# Mutating a minibinder against a DivIVA domain-containing protein

The target is a DivIVA domain-containing protein from Actinomyces.

Target sequence: MTNDDRTPIAPVPELPPVTREPPAVALTASSTRAQSFAVVRFRQGYRVQDVDRLMNEAATTLAAWEAAGAGAATTAGAVTAAGSAVPAGVSLQSRQVSDVLFPTTMFRPGYDQEEVDEFLDEVARTLRTWENWA

Starting minibinder: SLSPEDLEEAKRRIQALLEILFEIAGAPQRQRERLFRKQVERFQDLVAAGLSPEEAIRRVEAYIEELIEYYRRRAQ

Modelled complex:
């Protein structure tokens, strides 16, 4: 046995700050804000105000995760972000997006239901990925 | 493990609560069907994770009651 394994700094078991690479995700806060949906008339669509509100909450939540991810990837950020499983500013969970209910409209313009549903599935997957990373 | 009887009872309890939620929220059929399927999946996932069927369904029911309260507040 050599003493190289036990002598230098072994009694001080301080690990270096953990830096964590954020996950690769398909959606960002920016792309979520930029998303648009076909407007439909003369058939049921989702009420625009309710979809827009959820999209704003989604974009805000994604921005909070992105800030946490950027912080965790750096030494200074890792020290600052340590200890919290859910960052400040995360207001929307993946399952809330998956379970969302929208009123519909037919006598005013609404958003195409299929387009909204498909995009929100992607939002839920992206949020789930962040939640699993934390 | 999950018996067919426990699964069917869970589905019945989930459906009963979701009917209350759907009256409040006015959701279209595609959302109703999606939400029912998701809650049954959540129940099954909880059982697979080790909860008893009764613990799993109580968790799912508590969550649906939170949704009911959320949409009730938005309706006011």

Everything here is computational: structures and outcomes alike come from prediction, with no assay behind them.

Round 1. P28S/Q31L/R42M makes the starting design a far poorer predicted binder, with no reliable placement on the target. Before the change, binder P28 rests on target T104, and binder R42 forms a salt bridge with target D99. Binder Q31 lies against target Y46 and L101 while hydrogen bonding to the backbone of V100 and F102. A leucine side chain cannot make those bonds, which is a plausible cause, but three simultaneous mutations leave the blame unassigned. The starting design remains the current lead.

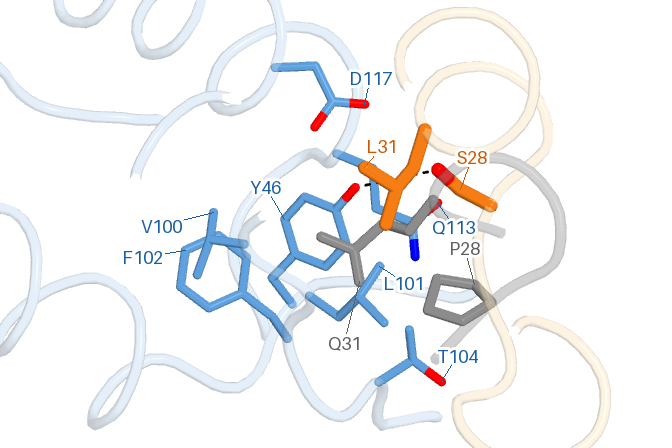
Q31L and P28S near target Y46, V100, L101, F102 and T104, with old side chains in gray, new ones in orange and target residues in blue. Here and below, any dashes link polar atoms that lie close in one sampled model; only those that persist from model to model count as bonds in the text.

Round 2. Y63R leaves predicted affinity about where it was. In the binder's third helix, Y63 leans on target R95 and D99 and hydrogen bonds to D99. Arginine makes that a salt bridge, but also puts a positive charge beside R95. Elsewhere, binder K38 gains a salt bridge with target D121, while binder A25 and A27 leave target L101 and Q31 loses its bond to the V100 backbone. Gains and losses appear to cancel, and the lead keeps its tyrosine.

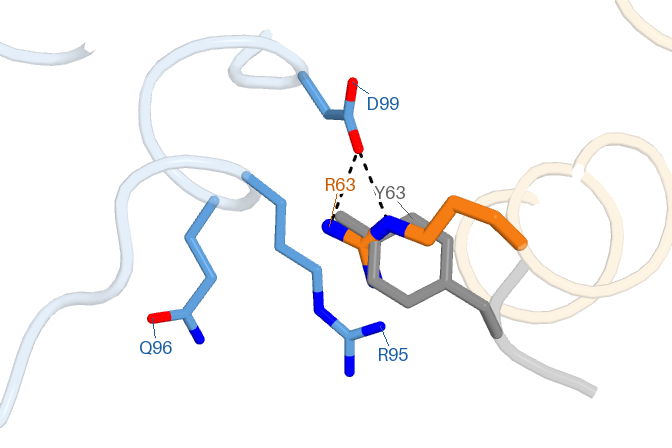
Y63R with target R95, Q96 and D99.

Round 3. With F22Y, predicted affinity is essentially unchanged. F22, in the binder's first helix, is one of several side chains around target L101, and the more polar tyrosine makes no consistent contact with the target. This one contact seems dispensable, perhaps because its neighbors still cover the leucine. The mutation is not carried forward.

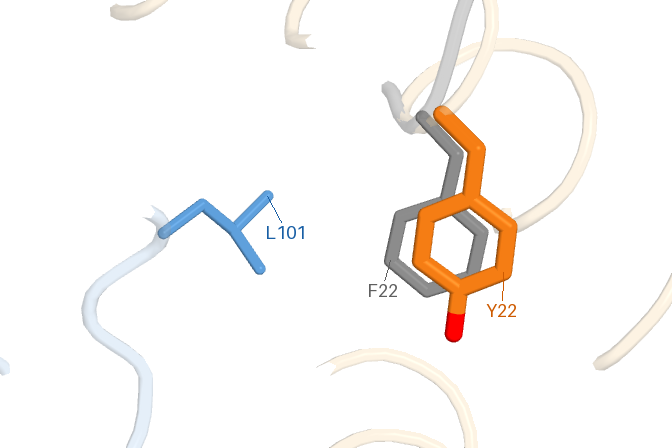
F22Y with target L101.

Round 4. Y71M sends predicted affinity sharply down. Y71, in the binder's third helix, does two jobs at target L101: it sits against the residue and hydrogen bonds to its backbone. Methionine is hydrophobic but has neither the ring nor the hydroxyl, and the complex no longer has a trustworthy arrangement. As this is a single mutation, it is good evidence that the tyrosine matters, and it stays.

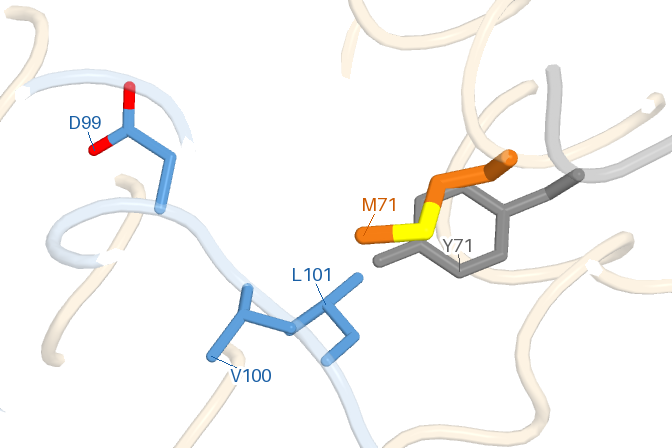
Y71M with target D99, V100 and L101.

Round 5. Q31R/R42M/R74F yields a much poorer predicted binder, whose position on the target is uncertain. The mutations replace the binder's Q31 amide, which bonds to the target backbone, and remove R42's salt bridge with target D99. They also end the like-charge pairing of binder R74 with target R53, but any benefit from that is hidden. Positions 31 and 42 both changed in round 1 too, so their effects cannot be separated. All three mutations are dropped.

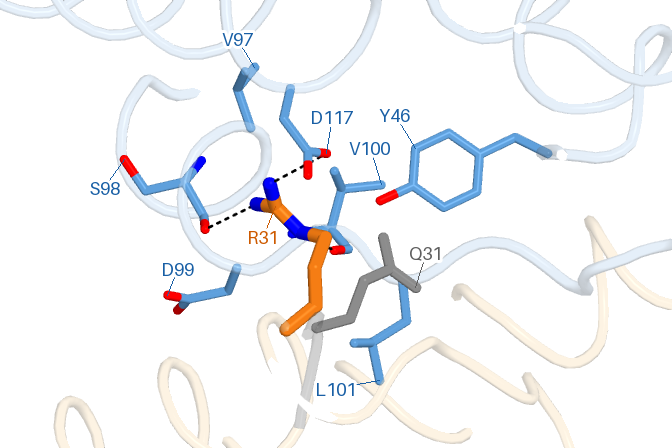
Q31R with target Y46, S98, D99, V100 and L101.

Round 6. Predicted affinity rises with K38R. The lysine, in the binder's second helix, only grazes target D99, whereas arginine forms a salt bridge with it and lies against target S98. The charge is the same, so the gain probably comes from geometry: arginine reaches a little farther, and its flat guanidinium group pairs well with a carboxylate. This design becomes the current lead.

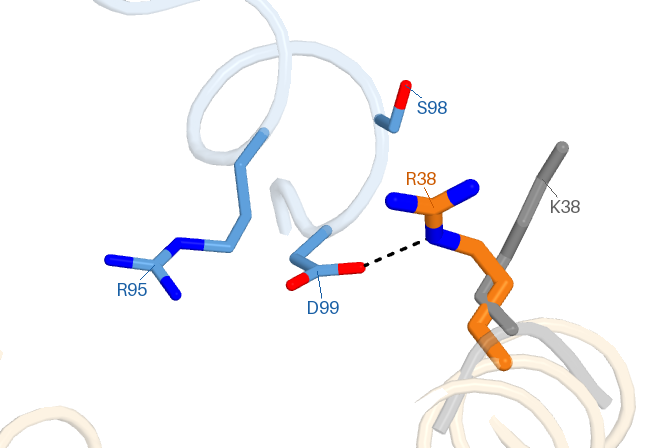
K38R with target R95, S98 and D99.

Round 7. Y63R, now on the lead carrying R38, lowers predicted affinity. Binder R63 again trades the tyrosine's hydrogen bond for a salt bridge with target D99, close to the positive R95. This time binder R38 loses its own bridge to D99, suggesting that the two arginines compete. The binder's A25 contact with L101 and Q31 bond to V100 also go, and new contacts such as a Q39 hydrogen bond to D99 do not compensate. Y63 stays.

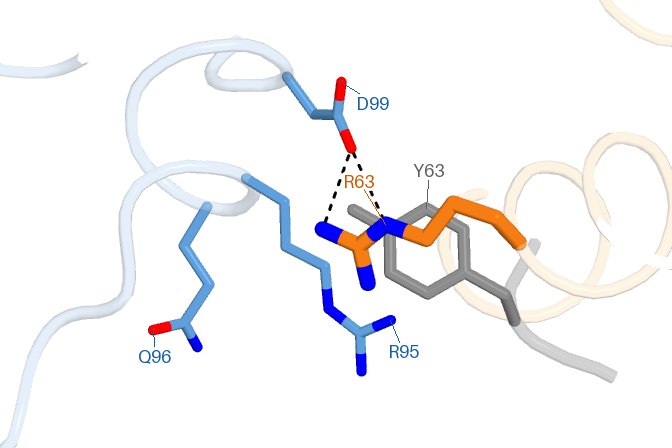
Y63R with target R95, Q96 and D99.

Round 8. G26K/Q39T/Y70K gives a better predicted binder. In the loop after the binder's first helix, G26 hardly reaches target F102, while the new lysine rests on target P103. Binder Q39, by now only brushing target D99, becomes a threonine with no lasting contact, and K70 just reaches target Q96 where the tyrosine had no regular partner. The P103 contact is the most visible gain, but no mutation is tested alone. All three pass into the current lead.

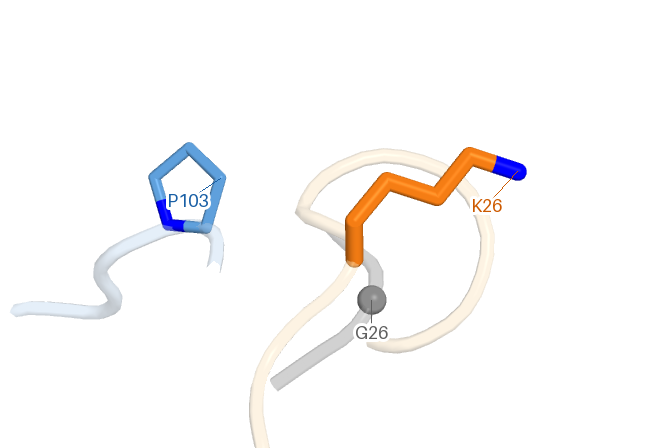
G26K with target P103.

Round 9. On this updated lead, Y63R causes a steep fall in predicted affinity. Binder R63 makes the same salt bridge with target D99, at the same price of sitting near R95. Binder R38 picks up target D121, but F22 and L35 both lose target L101, and Q31 again loses V100. In all three backgrounds, this arginine comes with fewer contacts at V100 and L101, though the contacts do not fully explain why its cost varies. The lead is unchanged.

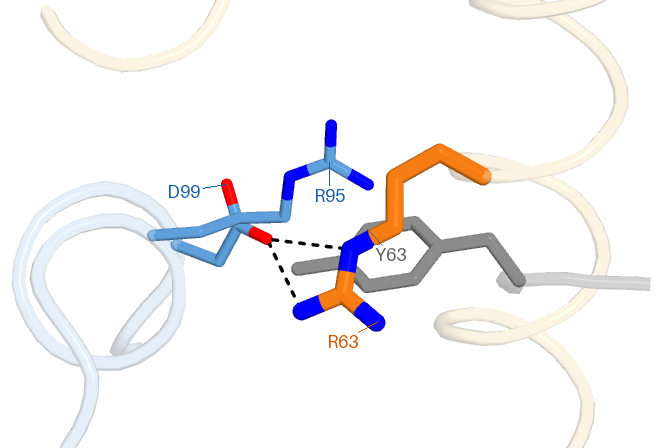
Y63R with target R95 and D99.

Round 10. A27Y/R38V/Y71V is a far poorer predicted binder, and no convincing complex emerges. The binder's small A27, next to target L101, becomes a bulky ring, while valines replace R38, the partner of target D99, and Y71, which holds L101 and its backbone. Rounds 4 and 6 make both valines likely suspects, so little can be concluded about position 27. None is kept.

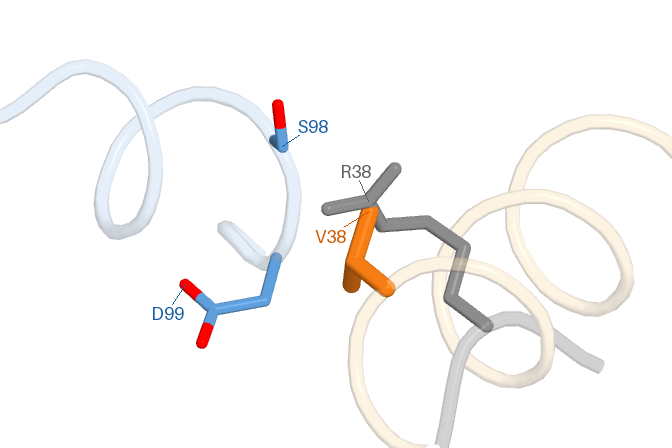
R38V with target S98 and D99.

Round 11. P28A raises predicted affinity. The proline in the binder's loop lies against target Y46 and T104. Alanine gives up T104, keeps Y46 and adds a backbone-to-backbone hydrogen bond with target F102. Proline has no backbone NH and restricts the chain's shape, so replacing it plausibly allows this pairing. Binder R34 also gains a hydrogen bond to the backbone of target S98, and R38 settles against the same residue. The alanine joins the current lead.

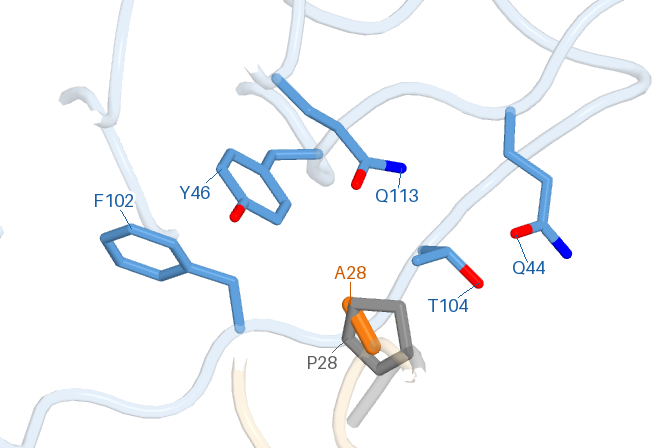
P28A with target Q44, Y46, F102, T104 and Q113.

Round 12. Changing that position again, with A28S, makes predicted affinity drop heavily. Binder S28 only skims target Q44, Y46, T104 and Q113, and the F102 backbone bond is gone. Binder R34 swaps its bond to target S98 for a salt bridge with D117. Serine has a backbone NH too, so that alone is not enough; a small nonpolar side chain probably sits better against Y46 than a hydroxyl does. A28 is retained.

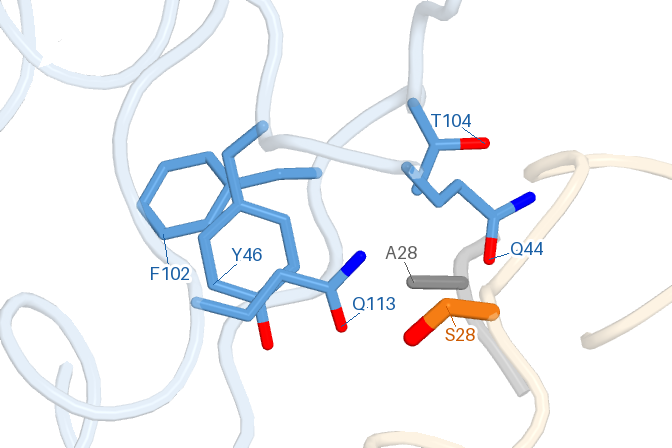
A28S with target Q44, Y46, F102, T104 and Q113.

Round 13. A25F produces a poorer predicted binder. Near the end of the binder's first helix, A25 touches only target L101, while phenylalanine spreads across L101, F102 and P103. However, binder A28 loses both Y46 and its backbone bond to F102, and Q31 no longer lies against F102. The ring seems to displace the neighboring loop, costing more than its extra surface, or a new salt bridge from binder R34 to target D117, can return. The lead keeps A25.

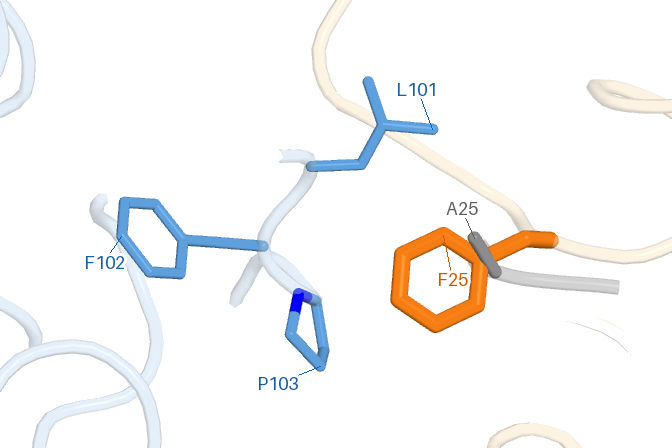
A25F with target L101, F102 and P103.

Round 14. Predicted affinity falls a long way with K26R/R30E/Y71R. Binder K26 by now only brushes target F102, P103 and T104, and arginine does the same. R30, in the binder's second helix, rests on target Q113 and forms a salt bridge with D117; glutamate loses the bridge and brings negative charge toward an acidic helix. Binder R71 keeps the hydrogen bond to the L101 backbone but not the tyrosine's close fit against that residue. The binder's A28 contacts and R34's bond to S98 vanish too. Either R30E or Y71R could account for the fall, and the set is discarded.

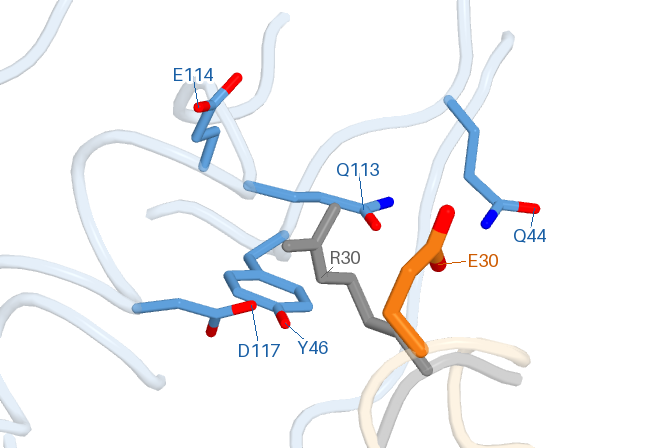
R30E with target Q44, Y46, Q113, E114 and D117.

Round 15. R30Y on its own also gives a much poorer predicted binder. The tyrosine lies against target D117 but cannot form a salt bridge, and the Q113 contact is lost. Binder A28 once more lets go of target Y46 and F102, and Q31 stops resting on F102. The arginine's charge pairing may help hold the adjacent loop in place. R30 remains in the lead.

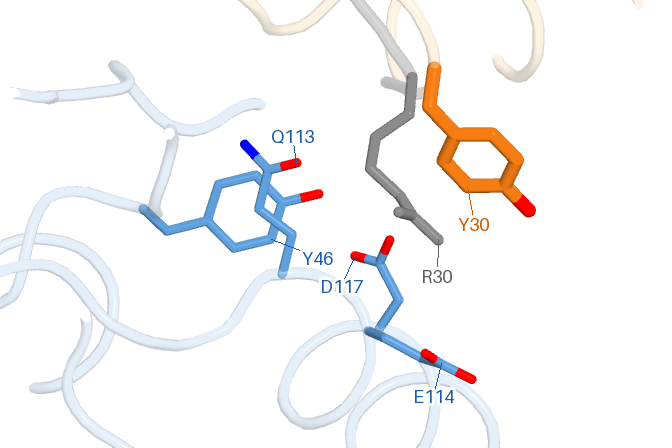
R30Y with target Y46, Q113, E114 and D117.

Round 16. K70I makes no real difference to predicted affinity. Binder K70 has only a glancing contact with target Q96, and isoleucine has no persistent contact at all. The position looks peripheral, which hints that the lysine's charge was not the source of the gain in round 8. The lead stays as it is.

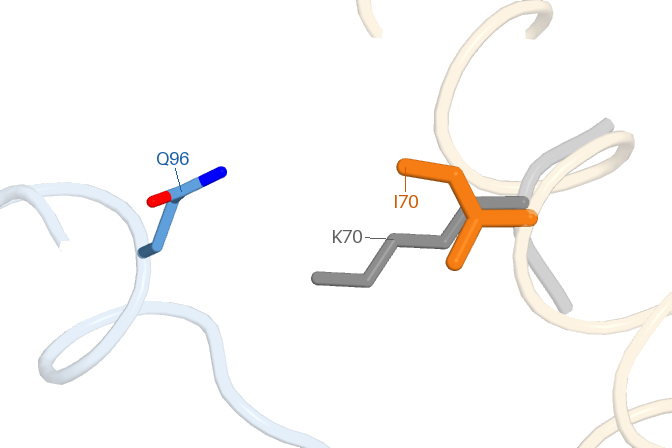
K70I with target Q96.

Round 17. Q31L/R59V/R74A cuts predicted affinity severely and leaves the binding mode unresolved. Binder R59 has no regular target partner, and R74 lies against the like-charged target R53. Binder Q31, by contrast, touches target Y46, L101 and F102 and bonds to the backbone of V100 and F102. Losing it is the likeliest cause, as every variant without it fares badly, although it is never mutated alone. These mutations are rejected.

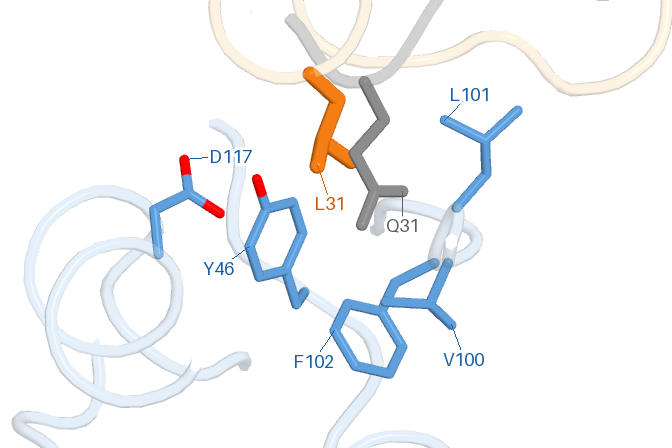
Q31L with target Y46, V100, L101, F102 and D117.

The best design is the lead from round 11, carrying G26K/P28A/K38R/Q39T/Y70K. It is a far better predicted binder than the start, with a confidently modelled interface.

Final minibinder: SLSPEDLEEAKRRIQALLEILFEIAKAAQRQRERLFRRTVERFQDLVAAGLSPEEAIRRVEAYIEELIEKYRRRAQ

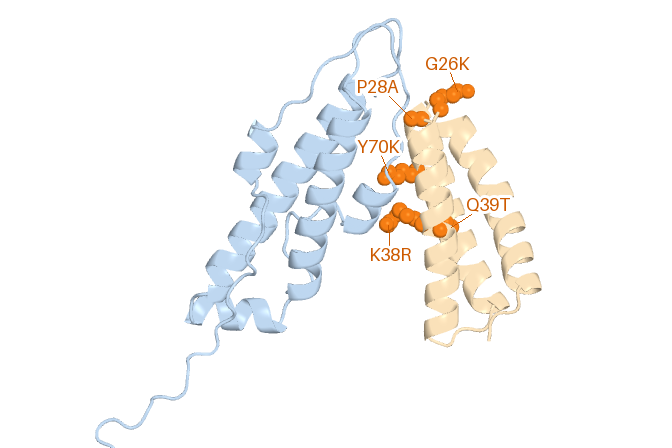
The whole final complex, with the target in pale blue, the binder in pale orange and side chains that differ from the start as orange spheres.

The predictions favor a binder that grips the target's V100 to F102 loop by both side chains and backbone. Target L101 is surrounded by binder L21, F22, A25, A27, L35 and Y71. Tyrosine is preferred at 71, where it offers both a ring and a hydrogen bond, and glutamine probably at 31, for its bonds to the target backbone. Alanine suits 25 and 28, apparently letting the binder's loop pair with target F102 and rest on Y46.

Around that core, the predictions favor arginines facing the target's acidic residues: R38 for D99 and R30 for D117, with R34 also reaching D121 in the final model. Position 63, next to target R95 as well as D99, is best left as a neutral tyrosine, while positions 22 and 70 tolerate the swaps tried. The changes to avoid are bulk at 25, serine or proline at 28, loss of the positive charge at 30, arginine at 63, and replacing Y71 or, most likely, Q31.